Scientist: A tryptophan on one of the target's strands stands out, its broad ring lying beside a helix of the binder. The target is U6 snRNA phosphodiesterase 1 from Mucorineae, and the binder is a 77-residue minibinder.

Target: MPKLPSFFDKPESAKTDNSRDHQGRVRTVPHQHDSWATYVYCKVELSHELLALHPYLKDAEMLPEQHISLSRPVYLRKYQLTPFTRSIKAALRDIQRFDVSFAQISHLTNDEKTRSFLTLEIGHGYNQLHKCMKFVDNVMREYHKPIFYDPPRFHASFAWSLKQSTIASIRIPPHVIEQIVSNVFSIDKVYVKMGNRLETVSLD

Starting binder: NDDEALRAMVAQMSDEELKALIEQVIQLLLRTGPNSRRGRRLRRLLKMAQRELLERRMRRNGIEPFDGEDDDFPPQQ

The two are predicted to dock like this:
């Protein structure tokens, strides 16, 4: 078992994000050079909830972060990144921060059926997320990009597997679900990730 | 710098060692409370280890990396 470094008892320093870019093989079509995968989303911090869920995940793996998508992934050119961010910030400028809670656990599988997820479905706060999404959709229309799903199914995925059967076999006891659905989470930021760039929009 | 040291440590570990680290950190969080200062640092390490395993799995399977927000699933019909 690896030992944890002693500096875990030190105060946290100012955050420095120096993540290495993945050096995977680039599929070089000219459009990929100037094609920036862009995501607009909220975050939730699941801490006690993940600890309560962990014993039941079997072979599924926990996701490192839990996000609530407000957009489909869209692809922008480099010159669009700054004006897109400004448009998102302007579109959301009057949105007040709000709370969300979850209603249930669901299973999702991607269209290609290569990845399956366990997810927490939003209950309280749906209308506020929907309002945010509609403003984001207006920006997407300006950029001639697809808008989000209608009706939206807001959720925060917390575990995944390459095998749908792994996800289908997981049973979370009702008392764990009841504990989680009683919790409230604050939404005070919207994130815009564009390739390796991350911008935040603070909500009032 | 602490985060750089943690990333370097995580990068050197095998998949098996990373899984063991993840279990160890979860057990520490159960005893520490995840919202304390120490708990927040442990959660950062947890995220780093989970991200490394995820990225390794993606490389091995030829799947494009997702950044934890790859939730573009159509509503169930």
């Amino acid at each position: 078992m690896p030992k944890l470094p002693s500096f875990f008892d030190k105060p946290e320093s100012a955050k420095t994000d120096n993540s290495r870019d993945h050096q995977g093989r680039v599929r070089t079509v000219p459009h990929q050079h100037d094609s920036w995968a862009t995501y607009v989303y909220c975050k939730v911090e699941l801490s006690h909830e993940l600890l309560a869920l962990h014993p039941y995940l079997k072979d599924a793996e926990m996701l490192p972060e839990q996000h609530i998508s407000l957009s489909r992934p869209v692809y922008l050119r480099k010159y669009q990144l700054t004006p897109f961010t400004r448009s998102i910030k302007a579109a959301l400028r009057d949105i007040q921060r709000f709370d969300v809670s979850f209603a249930q656990i669901s299973h999702l599988t991607n269209d290609e059926k290569t990845r399956s997820f366990l997810t927490l479905e939003i209950g309280h706060g749906y209308n506020q997320l929907h309002k945010c999404m509609k403003f984001v959709d207006n920006v997407m229309r300006e950029y001639h990009k697809p808008i989000f799903y209608d009706p939206p199914r807001f959720h925060a995925s917390f575990a995944w597997s390459l095998k749908q059967s792994t996800i289908a076999s997981i049973r979370i006891p009702p008392h764990v679900i009841e504990q989680i659905v009683s919790n409230v989470f604050s939404i005070d930021k919207v994130y815009v990730k564009m390739g390796n760039r991350l911008e935040t929009v603070s909500l009032d | 710098n602490d985060d750089e040291a943690l990333r370097a440590m995580v990068a050197q570990m095998s998949d098996e060692e990373l899984k063991a680290l993840i279990e160890q950190v979860i057990q520490l969080l159960l005893r520490t409370g995840p919202n304390s200062r120490r708990g927040r640092r442990l959660r950062r390490l947890l995220k780093m280890a989970q991200r490394e395993l995820l990225e390794r799995r993606m490389r091995r399977n030829g799947i494009e990396p997702f950044d934890g927000e790859d939730d573009d699933f159509p509503p169930q019909q």

Colleague: Nothing here is measured; every structure and outcome is a prediction. Each round alters the best design so far, the template.

Scientist: The first change is D72E. Asp72, in the binder's tail loop, rests against the target's Pro73.

Colleague: It ranks lower, with no reliable pose. The charge is unchanged, so the extra length may fit poorly.

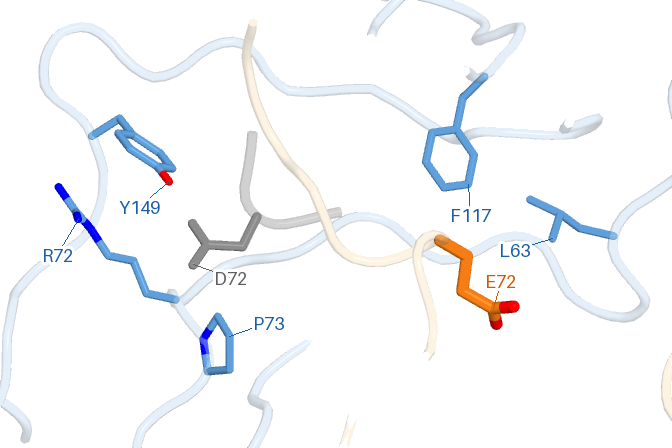
D72E on the earlier pose near target Pro73, Phe117 and Tyr149, with the old side chain gray, the new one orange and target residues blue. These views use one predicted model apiece and draw its polar contacts as dashes; the description keeps to bonds found in a majority of the models.

Scientist: What about E23R? Glu23, on the binder's second helix, hydrogen-bonds to the target's His54.

Colleague: That ranks lower, and its placement is uncertain. Arginine is longer, positive and unable to accept a hydrogen bond, which may suit the histidine poorly.

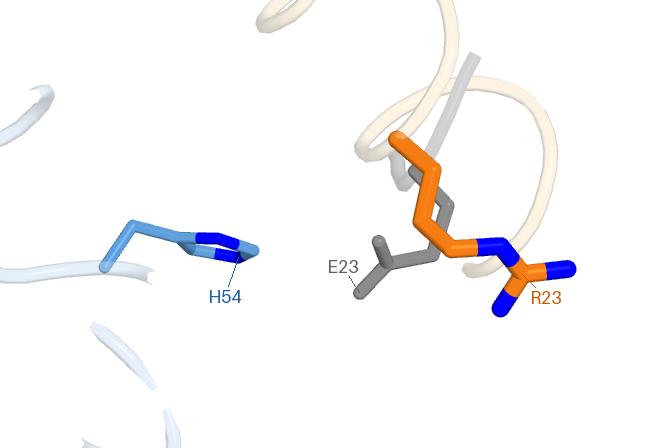
E23R beside target His54.

Scientist: K47F replaces a lysine on the binder's third helix that forms a salt bridge with the target's Glu45.

Colleague: The design ranks lower, without a dependable pose. A neutral ring cannot pair with that acid, the likely cost.

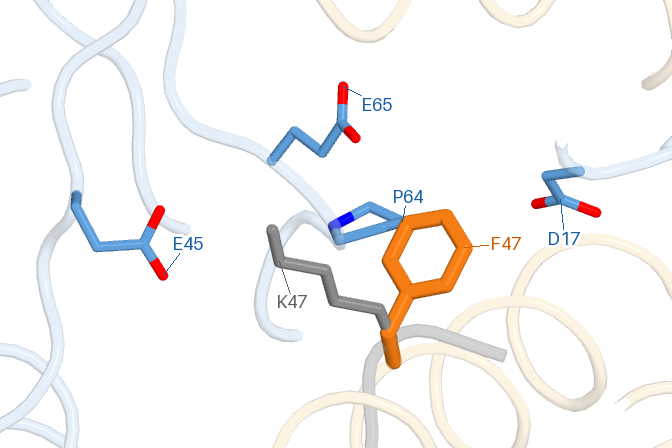
K47F with target Glu45, Pro64 and Glu65.

Scientist: And L54F? Further along that helix, Leu54 lies against the target's Pro64 and the tryptophan, Trp160.

Colleague: It ranks level. The binder shifts, and its phenylalanine keeps Trp160 while trading Pro64 for the target's Leu63. The ring apparently fits without adding anything.

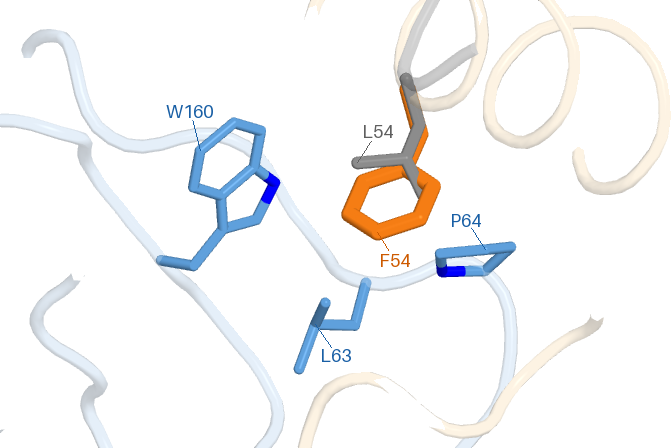
L54F with target Leu63, Pro64 and Trp160.

Scientist: L42K puts a charge on the third helix, where Leu42 touches the target's Phe8.

Colleague: The ranking holds steady. In a shifted pose, lysine still meets Phe8, probably through the hydrocarbon part of its side chain.

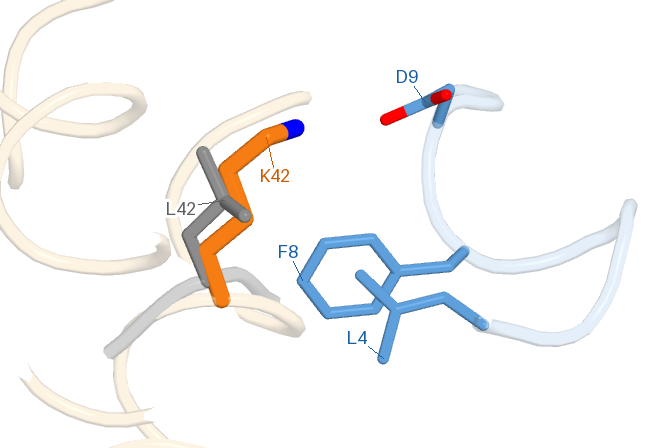
L42K with target Leu4, Phe8 and Asp9.

Scientist: Take D2A/L30N/R37E/R38I. The binder's Asp2, Leu30 and Arg37 touch the target's Phe7, Leu51 and Pro11, respectively, and its Arg38 pairs with the target's Asp9.

Colleague: Together they rank about the same. The pose moves: alanine keeps Phe7, asparagine grazes Leu51, glutamate grazes the target's Glu12, and isoleucine has no lasting partner. The Asp9 salt bridge seems dispensable.

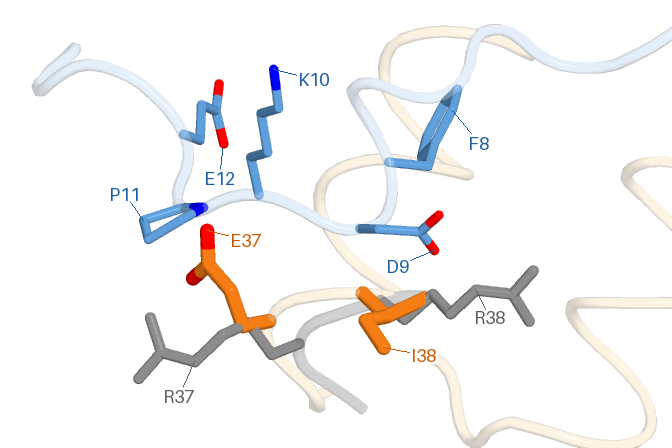
R37E/R38I beside target Asp9, Pro11 and Glu12.

Scientist: How does R57I fare? Arg57, on the binder's third helix, forms a salt bridge with the target's Glu61 and leans on its Trp160 and Leu162.

Colleague: It ranks higher and becomes the template. Isoleucine touches the same partners without the salt bridge, and the binder's Asn61 reaches Leu162. A compact nonpolar group probably suits this greasy surface better.

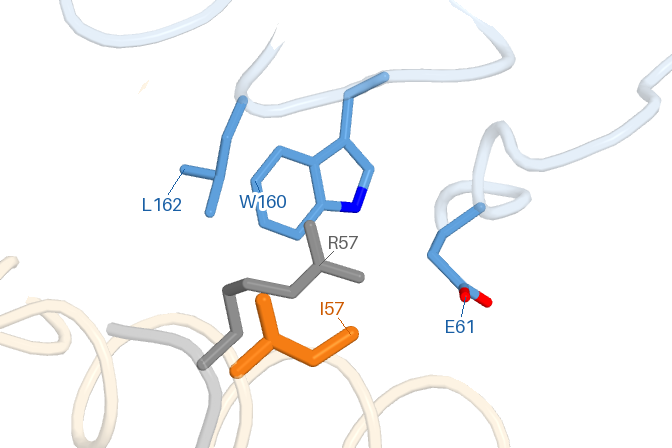
R57I with target Glu61, Trp160 and Leu162.

Scientist: Then I57S swaps that isoleucine, with those same neighbors, for serine.

Colleague: This ranks lower and yields no trustworthy pose. Serine is probably too small and polar to cover the target's Trp160 and Leu162, as isoleucine and even arginine's long stem can.

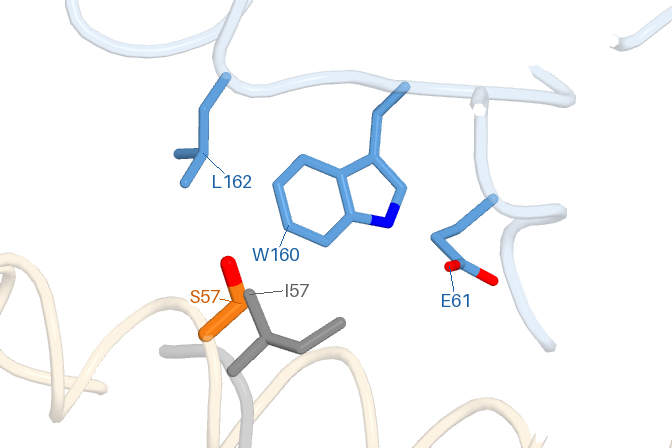
I57S with target Glu61, Trp160 and Leu162.

Scientist: Consider L6R/L21A/L29F/E69D. The binder's Leu6 touches the target's Phe7 and Phe8, while Leu21 skims target Pro2 and Leu4. Its Leu29 meets target Leu51, and its Glu69 meets target Tyr39.

Colleague: The combination ranks far lower, with no convincing pose. Disturbing several nonpolar contacts could explain it, but no single change can be blamed.

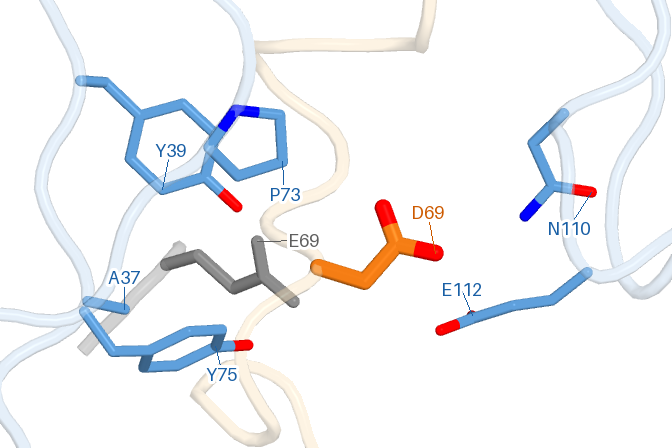
E69D on the earlier pose, near target Tyr39, Pro73 and Asn110.

Scientist: What of L45K? Leu45, on the binder's third helix, sits against the target's Phe8.

Colleague: It ranks higher and is carried forward. The lysine has no stable partner, but the binder moves: its Pro34 gains the target's Ser47 and Leu51, and its Asn35 hydrogen-bonds to Ser47. Any benefit seems indirect, through that repositioning.

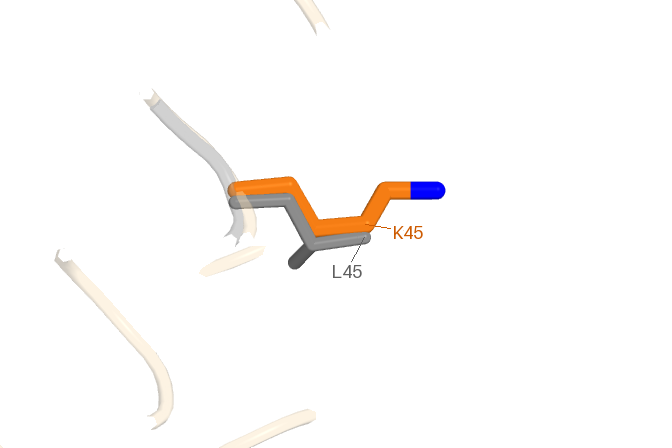
L45K, with the old binder laid onto the new pose and no target residue close enough to draw.

Scientist: Now L28E/M58L/D67P/E69D. In this template, the binder's Leu28 and Glu69 lack steady contacts. Its Met58 brushes the target's Arg115 and Trp160, and its Asp67 brushes target Arg27 and Arg115.

Colleague: The set ranks higher, so all four enter the template. In a shifted pose, the binder's Leu58 settles against Arg115 and Trp160, and its Pro67 against the target's Phe8 and Tyr39. Neither new acid finds a regular partner. Closer packing and a loop stiffened by proline may help, but the credit cannot be divided.

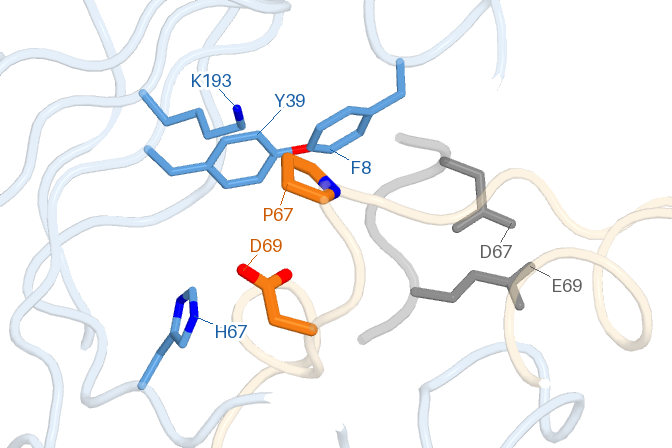
D67P/E69D near target Phe8, Tyr39 and His67, with the old binder laid onto the new pose.

Scientist: In R7K/E55K/F66I/P75I, only the binder's Phe66 starts with a steady contact, against the target's Pro73.

Colleague: That group ranks lower. The binder shifts, its Ile66 meeting the target's Ala37 and its Ile75 taking over Pro73, while the lysines stay unengaged. Losing the aromatic ring may matter, though it isn't tested alone.

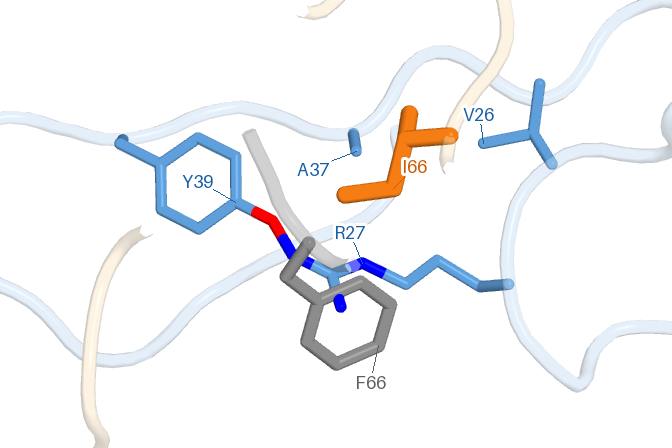
F66I near target Arg27, Ala37 and Tyr39, with the old binder laid onto the new pose.

Scientist: L54M returns to the binder's leucine against the target's Pro64 and Trp160.

Colleague: Methionine ranks higher and joins the template. It keeps both partners as the pose adjusts. The binder's Pro67 gains the target's Tyr41 and a backbone hydrogen bond to its His67, and the binder's Asp69 pairs with target Arg115. A flexible side chain may let the tail settle in a way that leucine and phenylalanine don't.

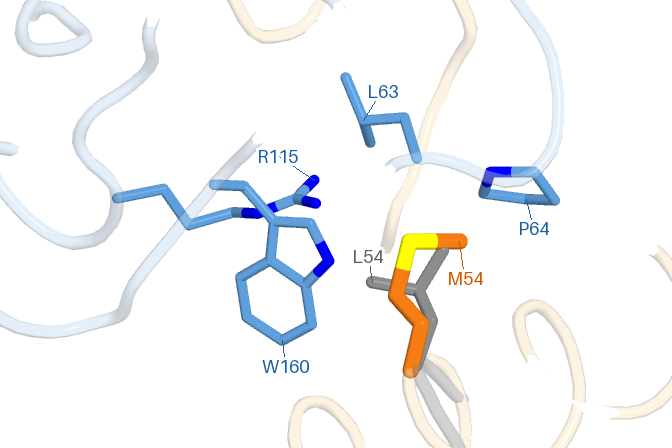
L54M with target Pro64, Arg115 and Trp160.

Scientist: And R7K alone? Arg7, on the binder's first helix, has no sustained target contact.

Colleague: It ranks level. Lysine has none either, as expected for a like-charged swap away from the interface.

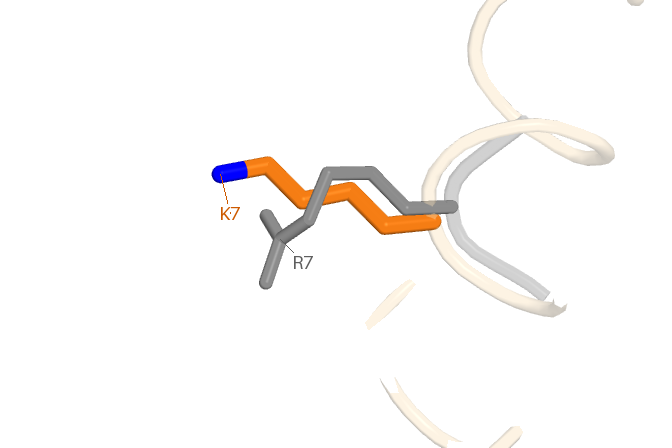
R7K, with no target residue close enough to draw.

Scientist: L58R replaces the binder's leucine lying on the target's Arg115 and Trp160.

Colleague: This one ranks far lower. The new arginine loses Trp160 and only grazes Arg115. The pose shifts, and the binder's Pro67 leaves the target's Tyr39, Tyr41 and His67. Like charges meeting where a nonpolar group sat are a plausible cause.

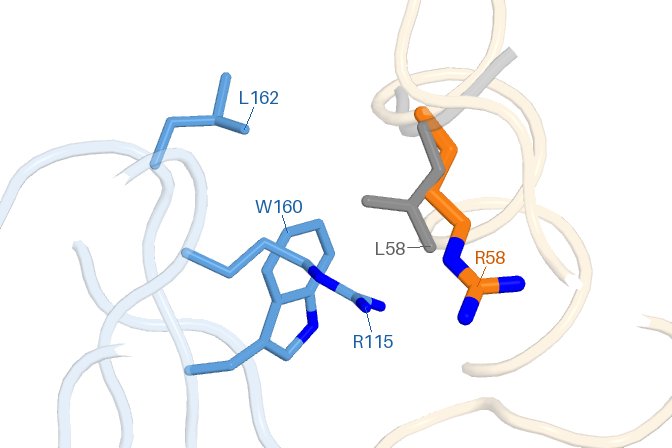
L58R with target Arg115, Trp160 and Leu162.

Scientist: What about E23A/R43M/R56Q/P74D? The binder's Glu23 hydrogen-bonds to target His54, and its Arg43 pairs with target Glu45 and touches target Ser47. Its Arg56 and Pro74 have no steady partners.

Colleague: They rank about even with the template, which stays. Alanine loses His54, methionine keeps only Ser47, glutamine remains free, and aspartate sits near the target's like-charged Asp111. In the shifted pose, a new salt bridge from binder Lys19 to target Glu61 may compensate. Since alanine is tolerated here, E23R may reflect arginine's presence more than the missing hydrogen bond.

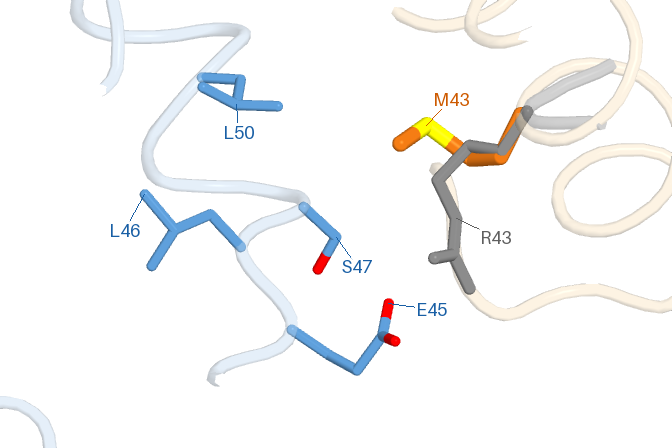
R43M with target Glu45, Leu46 and Ser47.

Scientist: Which design is best overall?

Colleague: The one carrying L28E/L45K/L54M/R57I/M58L/D67P/E69D. It ranks far higher than the start, with a confidently predicted interface.

Final binder: NDDEALRAMVAQMSDEELKALIEQVIQELLRTGPNSRRGRRLRRKLKMAQRELMERILRRNGIEPFPGDDDDFPPQQ

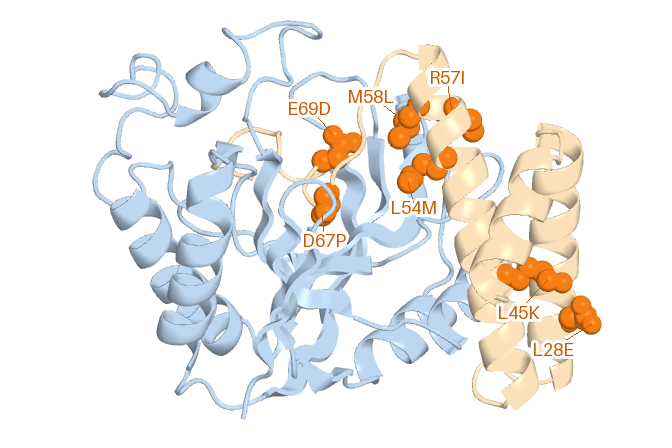
The final complex, target pale blue and binder pale orange, with side chains that differ from the start as orange spheres.

Scientist: So what does this target want from a binder?

Colleague: The predictions favor nonpolar side chains around the target's Trp160: methionine at binder position 54, isoleucine at 57 and leucine at 58. They also favor keeping the binder's Lys47 opposite target Glu45.

In the modelled tail, the binder's Phe66 and Pro67 lie on target Tyr39, its Asp69 pairs with target Arg115, and its Asp70 hydrogen-bonds to target His155 and Ser157. Elsewhere, the binder's Leu29, Leu30 and Pro34 cover target Leu51. None of these is tested alone. The final interface leaves out the target's N-terminal stretch, and lysine is preferred to leucine at binder position 45, which first faced it.

On the binder, the predictions argue against serine at 57, phenylalanine at 47, glutamate at 72, arginine at 23 and, especially, arginine at 58.